The surface covered by this antibody Fv ran from the target's N-terminal tail across strands bearing exposed leucines, lysines and arginines, and on to a neighboring loop. The target was an RNA-binding protein from Williamsoniiplasma.

Target sequence: MSITTNNLRKDLFSKTLIDRHDLIRIVKTKNNEILIDHQQNLSGRGAYIQKNKQAILSLKKTNGLSRSLKTKVDESIYNQLLELFNE

Starting design: VH: QVQLVQSGAEVKKPGSSVKVSCKASGYTFSDNLMSWVRQAPGQGLEYLGIILPRLDFTNYNEKFKGRVTITADKSTSTAYMELSSLRSEDTAVYYCARLDASSKDPDFGLDVWGQGTMVTVSS VL: DVVMTQSPLSLPVTLGQPASISCRSSQSLLDEDGDIRLYWFQQRPGQSPRRLIYKGSNRDSGVPDRFSGSGSGTDFTLKISRVEAEDVGVYYCMQSIQMPLTFGQGTKLEIK

A model of the two together, with the target as the first chain:
């Protein structure tokens, strides 16, 4: 499918609409697990952030995942996100 | 307060073109989608197309492919819809409507509508 | 294209009584984030459409609580618990799960 409104998501860092394939998805699954959804195919409430270490650090500081996912979020998910940039 | 103000009514001859404007205020124009929807007299609502100005993204209803052009001027916060090769069945009220994307929880569904622009196509 | 089918198309209602409008989609309107890409609009005579309900069941600000949206998958309902005179008009459902955006045919609500 070509670009559609269903592919647009609000980036938690820039607060602008970006194609979700240029974003990292974090999902709260139906089993209340908080996971990085690398293939963007898990069912659940999603939060989206740009692929940028500074964006992840800002998100951690503002507790943005807890508000976006409407649940308490363990610090470990932010550490997992930061590890994506260790190369 | 969010407002969408459209250009005035038009009377056109078959085969000509019409260009309707929609001036937006009260929100960040370039970060939100603008859709165009029409309604023929006594009929339902029909999608024409959509634009996201920041990304130069457009999508058109295939029914109107080749006849509809949607553009935006970010400096004036104004969207435009041009319909070419007009026919009598193009007589309708043409609406612009915002697809909300600027809130903390975007809903992606035409939350604010313009007042409508009547376009009458007659010989 | 996603086909949106409303019923009834004409709905005469006695003032103060409930009203119910059905909308069915030709495919699921549920996105991967669990949001239902289904919306309800009211168009009063001579006016532009006004959104009432977004994402299946959420009322917009300023919409009276006698309006409620429900449903899932492909079956959706707009309910008015007690119809008032100002509710006269045409009601439309719309989907935004895929392009083109598509609307139901409309339901004309009248006071009998």
């Amino acid at each position: 499918m070509s670009i559609t409104t269903n592919n647009l998501r609000k980036d938690l860092f820039s607060k602008t609409l970006i194609d979700r394939h240029d974003l990292i998805r974090i999902v709260k699954t139906k089993n209340n697990e908080i996971l990085i959804d690398h293939q963007q195919n898990l069912s659940g409430r999603g939060a989206y952030i740009q692929k940028n270490k500074q964006a992840i650090l800002s998100l951690k500081k503002t507790n943005g995942l807890s508000r976006s996912l409407k649940t308490k979020v363990d610090e470990s998910i932010y550490n997992q996100l930061l590890e994506l940039f260790n190369e | 307060q969010v407002q969408l103000v459209q250009s005035g009514a038009e009377v056109k001859k078959p085969g000509s073109s019409v260009k309707v404007s929609c001036k937006a205020s009260g929100y960040t124009f370039s970060d939100n989608l603008m859709s165009w929807v029409r309604q023929a007299p006594g009929q339902g609502l029909e999608y024409l197309g959509i634009i996201l100005p920041r990304l130069d993204f457009t999508n058109y209803n295939e029914k109107f492919k080749g006849r509809v052009t949607i553009t935006a001027d970010k400096s004036t916060s104004t969207a435009y819809m041009e319909l070419s090769s007009l026919r009598s069945e193009d007589t309708a009220v043409y609406y612009c409507a915002r697809l909300d994307a600027s809130s903390k929880d975007p809903d992606f569904g035409l939350d604010v509508w313009g007042q409508g622009t009547m376009v009458t196509v007659s010989s | 294209d996603v086909v949106m089918t409303q019923s009834p198309l004409s709905l005469p209602v006695t003032l103060g009584q409930p009203a119910s409008i059905s909308c069915r989609s030709s495919q699921s309107l549920l996105d991967e984030d669990g949001d239902i890409r289904l919306y309800w609009f009211q168009q009063r005579p001579g006016q532009s459409p006004r959104r009432l309900i977004y994402k299946g069941s959420n009322r917009d600000s300023g919409v009276p609580d006698r309006f409620s949206g429900s449903g899932s998958g492909t079956d959706f309902t707009l309910k008015i618990s007690r119809v008032e005179a100002e509710d006269v008009g045409v009601y439309y459902c719309m989907q935004s799960i895929q392009m083109p955006l598509t609307f139901g045919q409309g339901t004309k609500l009248e006071i009998k």

All structures here were predicted by computer, and the outcomes were calculated from their interfaces rather than measured. HC and LC mark the binder's heavy and light chains, and numbering runs sequentially along each chain, without an antibody scheme.

The first trial changed LC aspartate 33 to tyrosine, and the variant ranked far lower than the start. In CDR-L1, the aspartate had formed salt bridges with target Arg9 and Arg25 and hydrogen bonds to target Tyr48 and the Gly46 backbone. The variant could not be placed reliably, but a bulky, neutral ring probably made a poor substitute for a carboxylate held among so many hydrogen-bond donors.

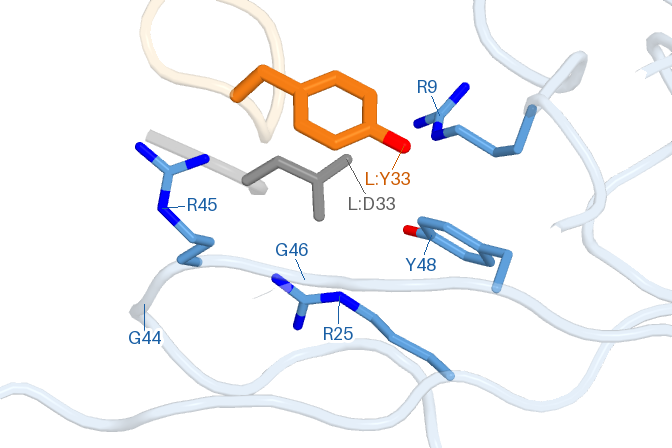
LC aspartate 33 to tyrosine near target Arg9, Arg25 and Tyr48, with the old side chain gray, the new one orange and target residues blue. The close-ups each come from a single predicted structure, whose polar contacts are dashed; a bond that most other predictions lack is treated as absent in the text.

Changing LC arginine 37 to serine, also in CDR-L1, was predicted to weaken binding. The arginine had sat close to target Arg9, so removing it might have relieved repulsion. Instead, the prediction settled on no dependable binding position, a loss the original contacts did not explain.

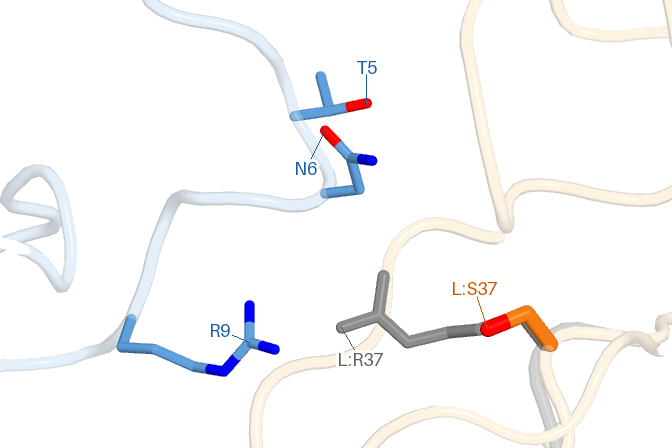
LC arginine 37 to serine, beside target Thr5, Asn6 and Arg9.

The third trial, LC aspartate 33 to phenylalanine, came out far behind in the prediction. Its placement was uncertain, but a phenyl ring could supply neither the salt bridges to the target arginines nor the aspartate's side-chain hydrogen bonds.

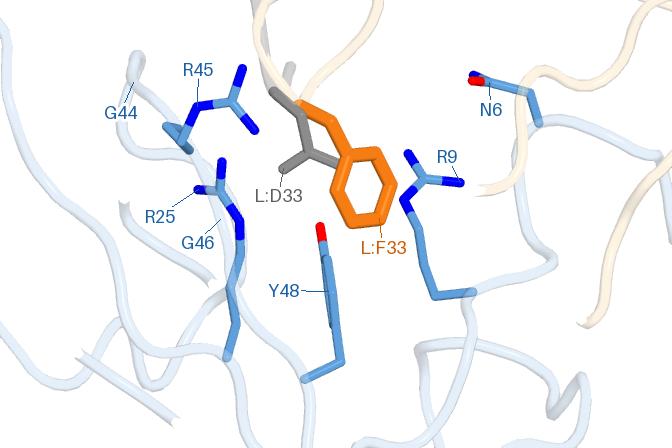
LC aspartate 33 to phenylalanine, overlaid on the earlier design's pose, with target Arg9, Arg25 and Tyr48.

Predicted affinity fell sharply with LC aspartate 31 to glycine. This CDR-L1 aspartate had only grazed target Asn6 and Arg9, too little to account for the drop, and the variant gave no trustworthy complex. Glycine may have loosened the loop that presented LC Asp33, or the lost negative charge may have mattered near this basic patch.

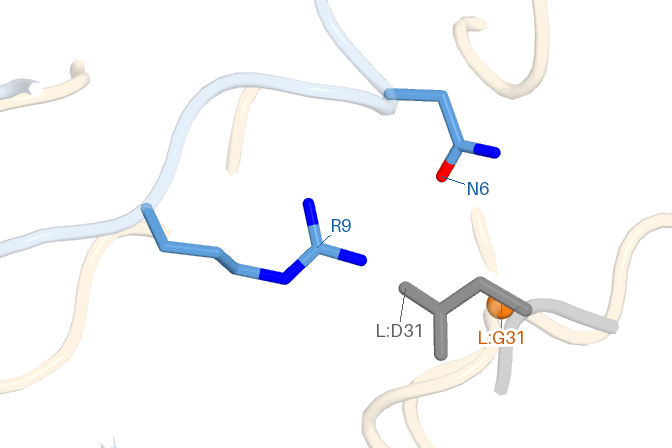
LC aspartate 31 to glycine, superimposed on the earlier design's pose, with target Asn6 and Arg9.

In the fifth trial, LC aspartate 33 to threonine was predicted to destabilize the complex severely. Again the binding geometry was unresolved. Threonine is small and can hydrogen-bond, so bulk alone was unlikely to explain the losses here. What every replacement lacked was the carboxylate bridging target Arg9 and Arg25.

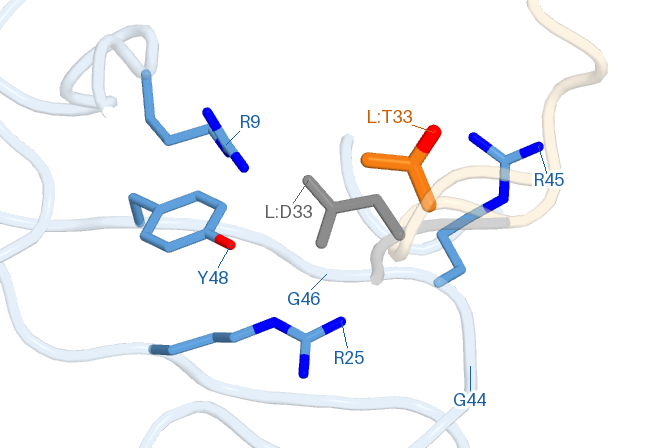
LC aspartate 33 to threonine, among target Arg9, Arg25, Gly46 and Tyr48.

In CDR-H3, HC lysine 104 to tryptophan left the ranking about level. The lysine had brushed target Lys10, whereas the indole lay against target Leu12, Lys15 and Arg67. HC Asp105 also gained salt bridges to target Arg45 and Lys70, and HC Leu33 met target Leu17. The added contacts brought no clear advantage, and the start remained the working design.

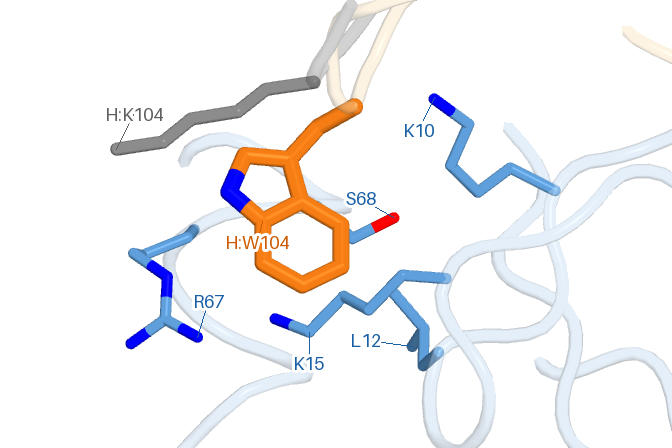
HC lysine 104 to tryptophan, with target Lys10, Leu12, Lys15 and Arg67.

Predicted affinity held steady with HC aspartate 31 to glutamine. The aspartate, in CDR-H1, had skimmed target Thr16 and Leu17, and glutamine added only a glancing approach to target Lys15. Neither side chain seemed engaged enough to matter much.

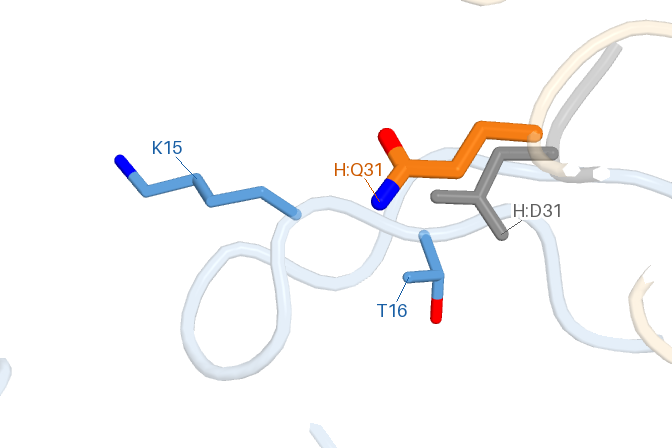
HC aspartate 31 to glutamine, near target Lys15 and Thr16.

The eighth trial, HC arginine 54 to glutamine in CDR-H2, ranked alongside the working design. Both residues hydrogen-bonded to the backbone of target Leu17, suggesting that a neutral donor could serve as well as a charged one.

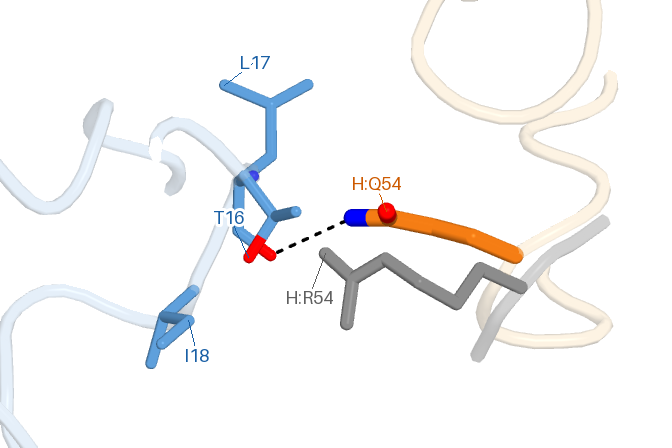
HC arginine 54 to glutamine, beside target Thr16, Leu17 and Ile18.

Changing HC serine 102 to glutamine made little difference in the prediction. This CDR-H3 position bonded to target Lys10 through its own backbone, which worked with either side chain. New contacts from HC Leu33 to target Leu17 and from LC Ile97 to target Asn6 did not shift the ranking, and the change was not kept.

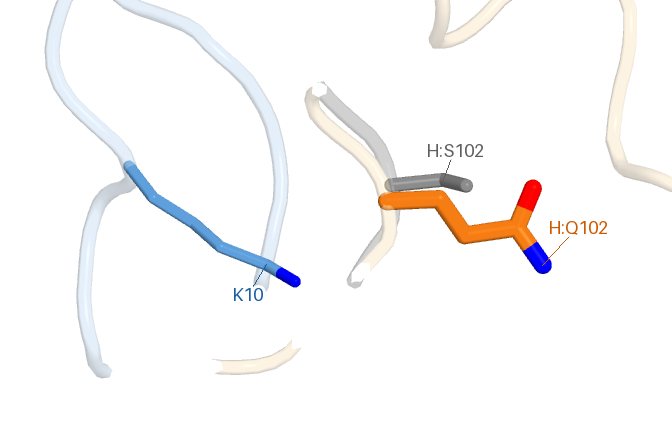
HC serine 102 to glutamine, with target Lys10.

The tenth trial changed HC lysine 104 to aspartate and was predicted to strengthen binding. A marginal contact with target Lys10 gave way to a salt bridge with target Lys15. Tryptophan had also removed the positive charge, without benefit, so the gain probably came from offering this lysine-rich surface an opposite charge. The variant became the working design.

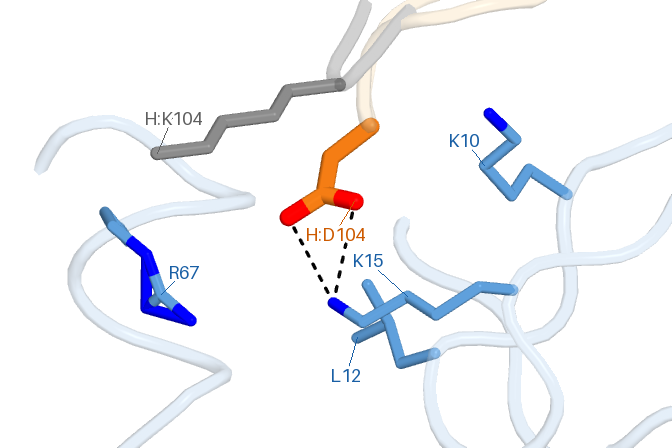
HC lysine 104 to aspartate, with target Lys10, Leu12, Lys15 and Arg67.

On that background, LC glutamate 32 to isoleucine ranked far higher. The glutamate had formed salt bridges with target Arg9 and Arg20. Isoleucine gave these up, kept the backbone hydrogen bond to target Arg25, and nestled against that arginine and target Gln40 and Asn41. Meanwhile, LC Asp31 picked up a salt bridge to target Arg9, LC Arg37 bonded to the backbone of target Thr5, and LC Ile97 contacted target Asn6.

Polar side chains have carbon-rich stems that a branched hydrocarbon can cover. The loop plausibly gained that packing cheaply, because its aspartates could still pair with target Arg9. This change was carried forward.

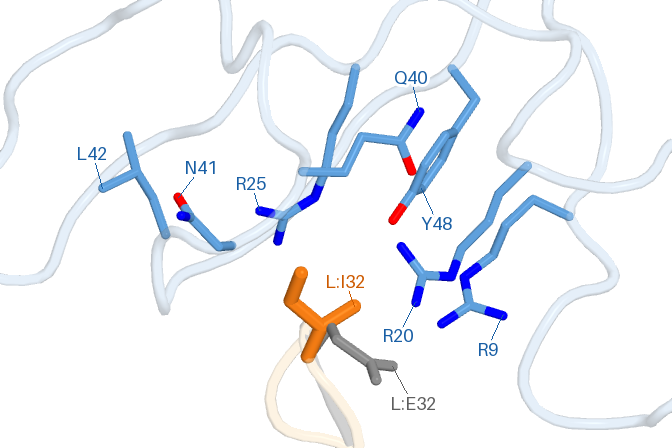
LC glutamate 32 to isoleucine, among target Arg9, Arg20, Arg25, Gln40 and Asn41.

The twelfth trial, LC arginine 37 to lysine, came out roughly even with the working design in the prediction. Lysine made no persistent target contact, losing both the hydrogen bond to target Thr5 and the close approach to target Arg9. LC Ile97 left target Asn6, while HC Ile50, Thr58 and Asn59 gained contacts along target Ser2 and Ile3. Given the serine result, a long or basic side chain may have mattered for supporting the loop. Arginine stayed.

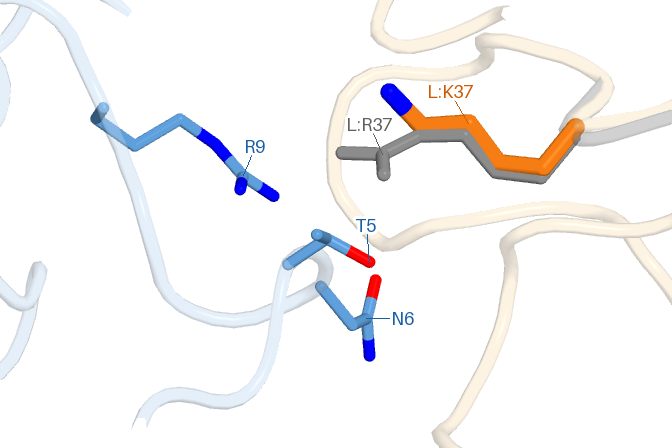
LC arginine 37 to lysine, beside target Thr5, Asn6 and Arg9.

With HC phenylalanine 57 to methionine, predicted affinity rose. The CDR-H2 ring had rested on target Ile3, while methionine reached both Met1 and Ile3 of the target. The backbone of HC Thr58 gained hydrogen bonds to target Ser2 and Ile3, and HC Leu33 met target Leu17, although LC Arg37 lost its bond to target Thr5. A flexible hydrophobic side chain may have let the target's tail lie more closely along the loop. Methionine joined the working design.

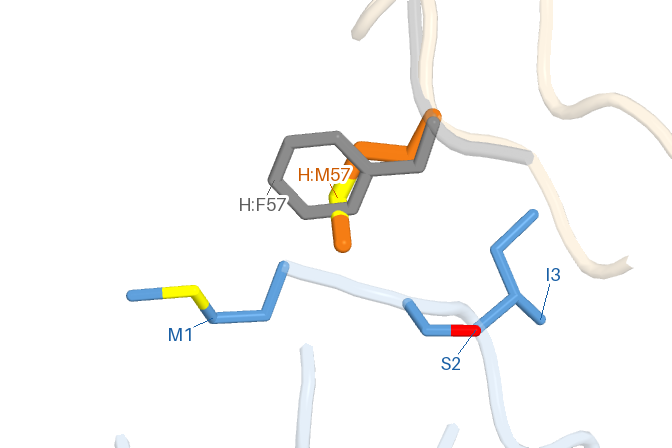
HC phenylalanine 57 to methionine, with target Met1, Ser2 and Ile3.

The fourteenth trial applied LC aspartate 33 to phenylalanine to this working design and was predicted to weaken binding greatly. The ring leaned on target Arg20, Arg25 and Gln40, and the residue's backbone bonded to that of target Gly44, but the aspartate's polar network was gone. LC Asp31 also lost its salt bridge to target Arg9, and HC Leu33 and Pro106 lost packing contacts, while HC Asp31 gained contacts with target Thr16 and Leu17. The new interactions apparently could not repay the lost charge pairing.

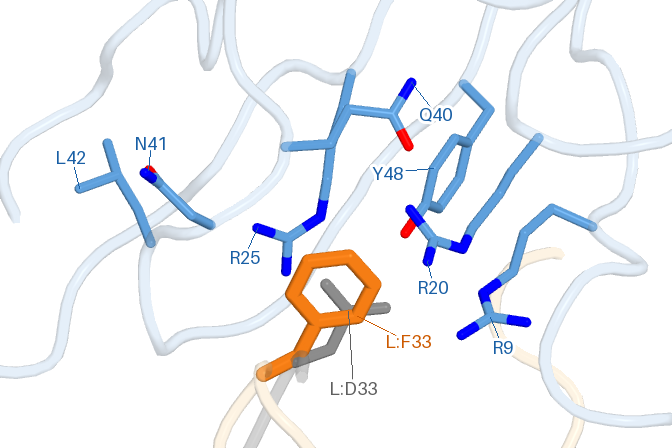
LC aspartate 33 to phenylalanine, with the old binder overlaid on the new pose, near target Arg9, Arg20, Arg25, Gln40 and Tyr48.

Changing HC serine 103 to threonine left predicted affinity essentially unchanged. This CDR-H3 residue kept its backbone hydrogen bond to target Lys10, although HC Ser102 lost its own. The extra methyl group offered no evident benefit, and serine was retained.

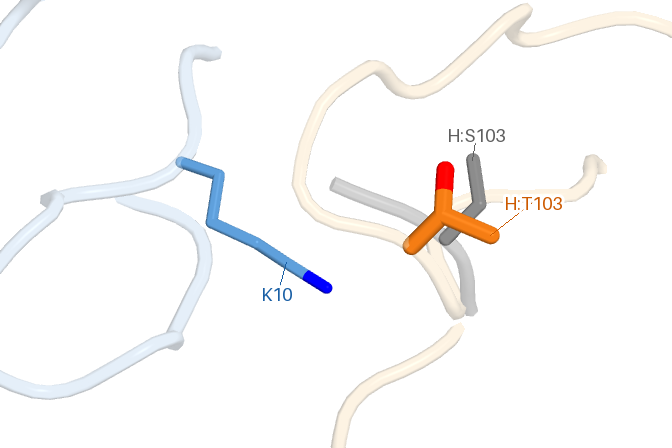
HC serine 103 to threonine, with target Lys10.

The best design overall combined HC lysine 104 to aspartate, LC glutamate 32 to isoleucine and HC phenylalanine 57 to methionine. It ranked far higher than the start, and its interface was predicted with confidence.

Final design: VH: QVQLVQSGAEVKKPGSSVKVSCKASGYTFSDNLMSWVRQAPGQGLEYLGIILPRLDMTNYNEKFKGRVTITADKSTSTAYMELSSLRSEDTAVYYCARLDASSDDPDFGLDVWGQGTMVTVSS VL: DVVMTQSPLSLPVTLGQPASISCRSSQSLLDIDGDIRLYWFQQRPGQSPRRLIYKGSNRDSGVPDRFSGSGSGTDFTLKISRVEAEDVGVYYCMQSIQMPLTFGQGTKLEIK

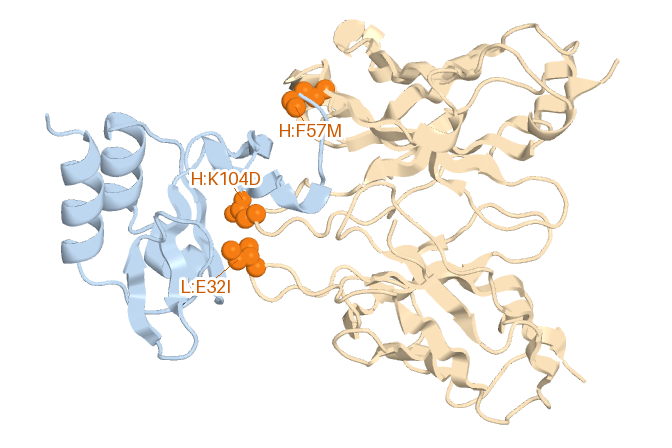
The whole final complex, with the target pale blue, the binder pale orange and side chains differing from the start as orange spheres.

Taken together, the predictions favored precisely placed acids against this basic target: LC Asp33 between target Arg9 and Arg25, LC Asp31 beside target Arg9, and HC Asp104 opposite target Lys15. They preferred a branched hydrophobic residue at LC 32, even over a salt-bridging glutamate, and flexible methionine at HC 57 against the target's tail. HC Leu33, Leu52 and Phe108 covered the patch formed by target Leu8 and Leu17, although no trial tested them. Target Lys10 was held mainly by the CDR-H3 backbone, which left some latitude at HC 102 and 103, and either donor tried served at HC 54. The changes to avoid, according to the predictions, were neutral replacements for LC Asp33, glycine at LC 31, and serine in place of a long basic side chain at LC 37.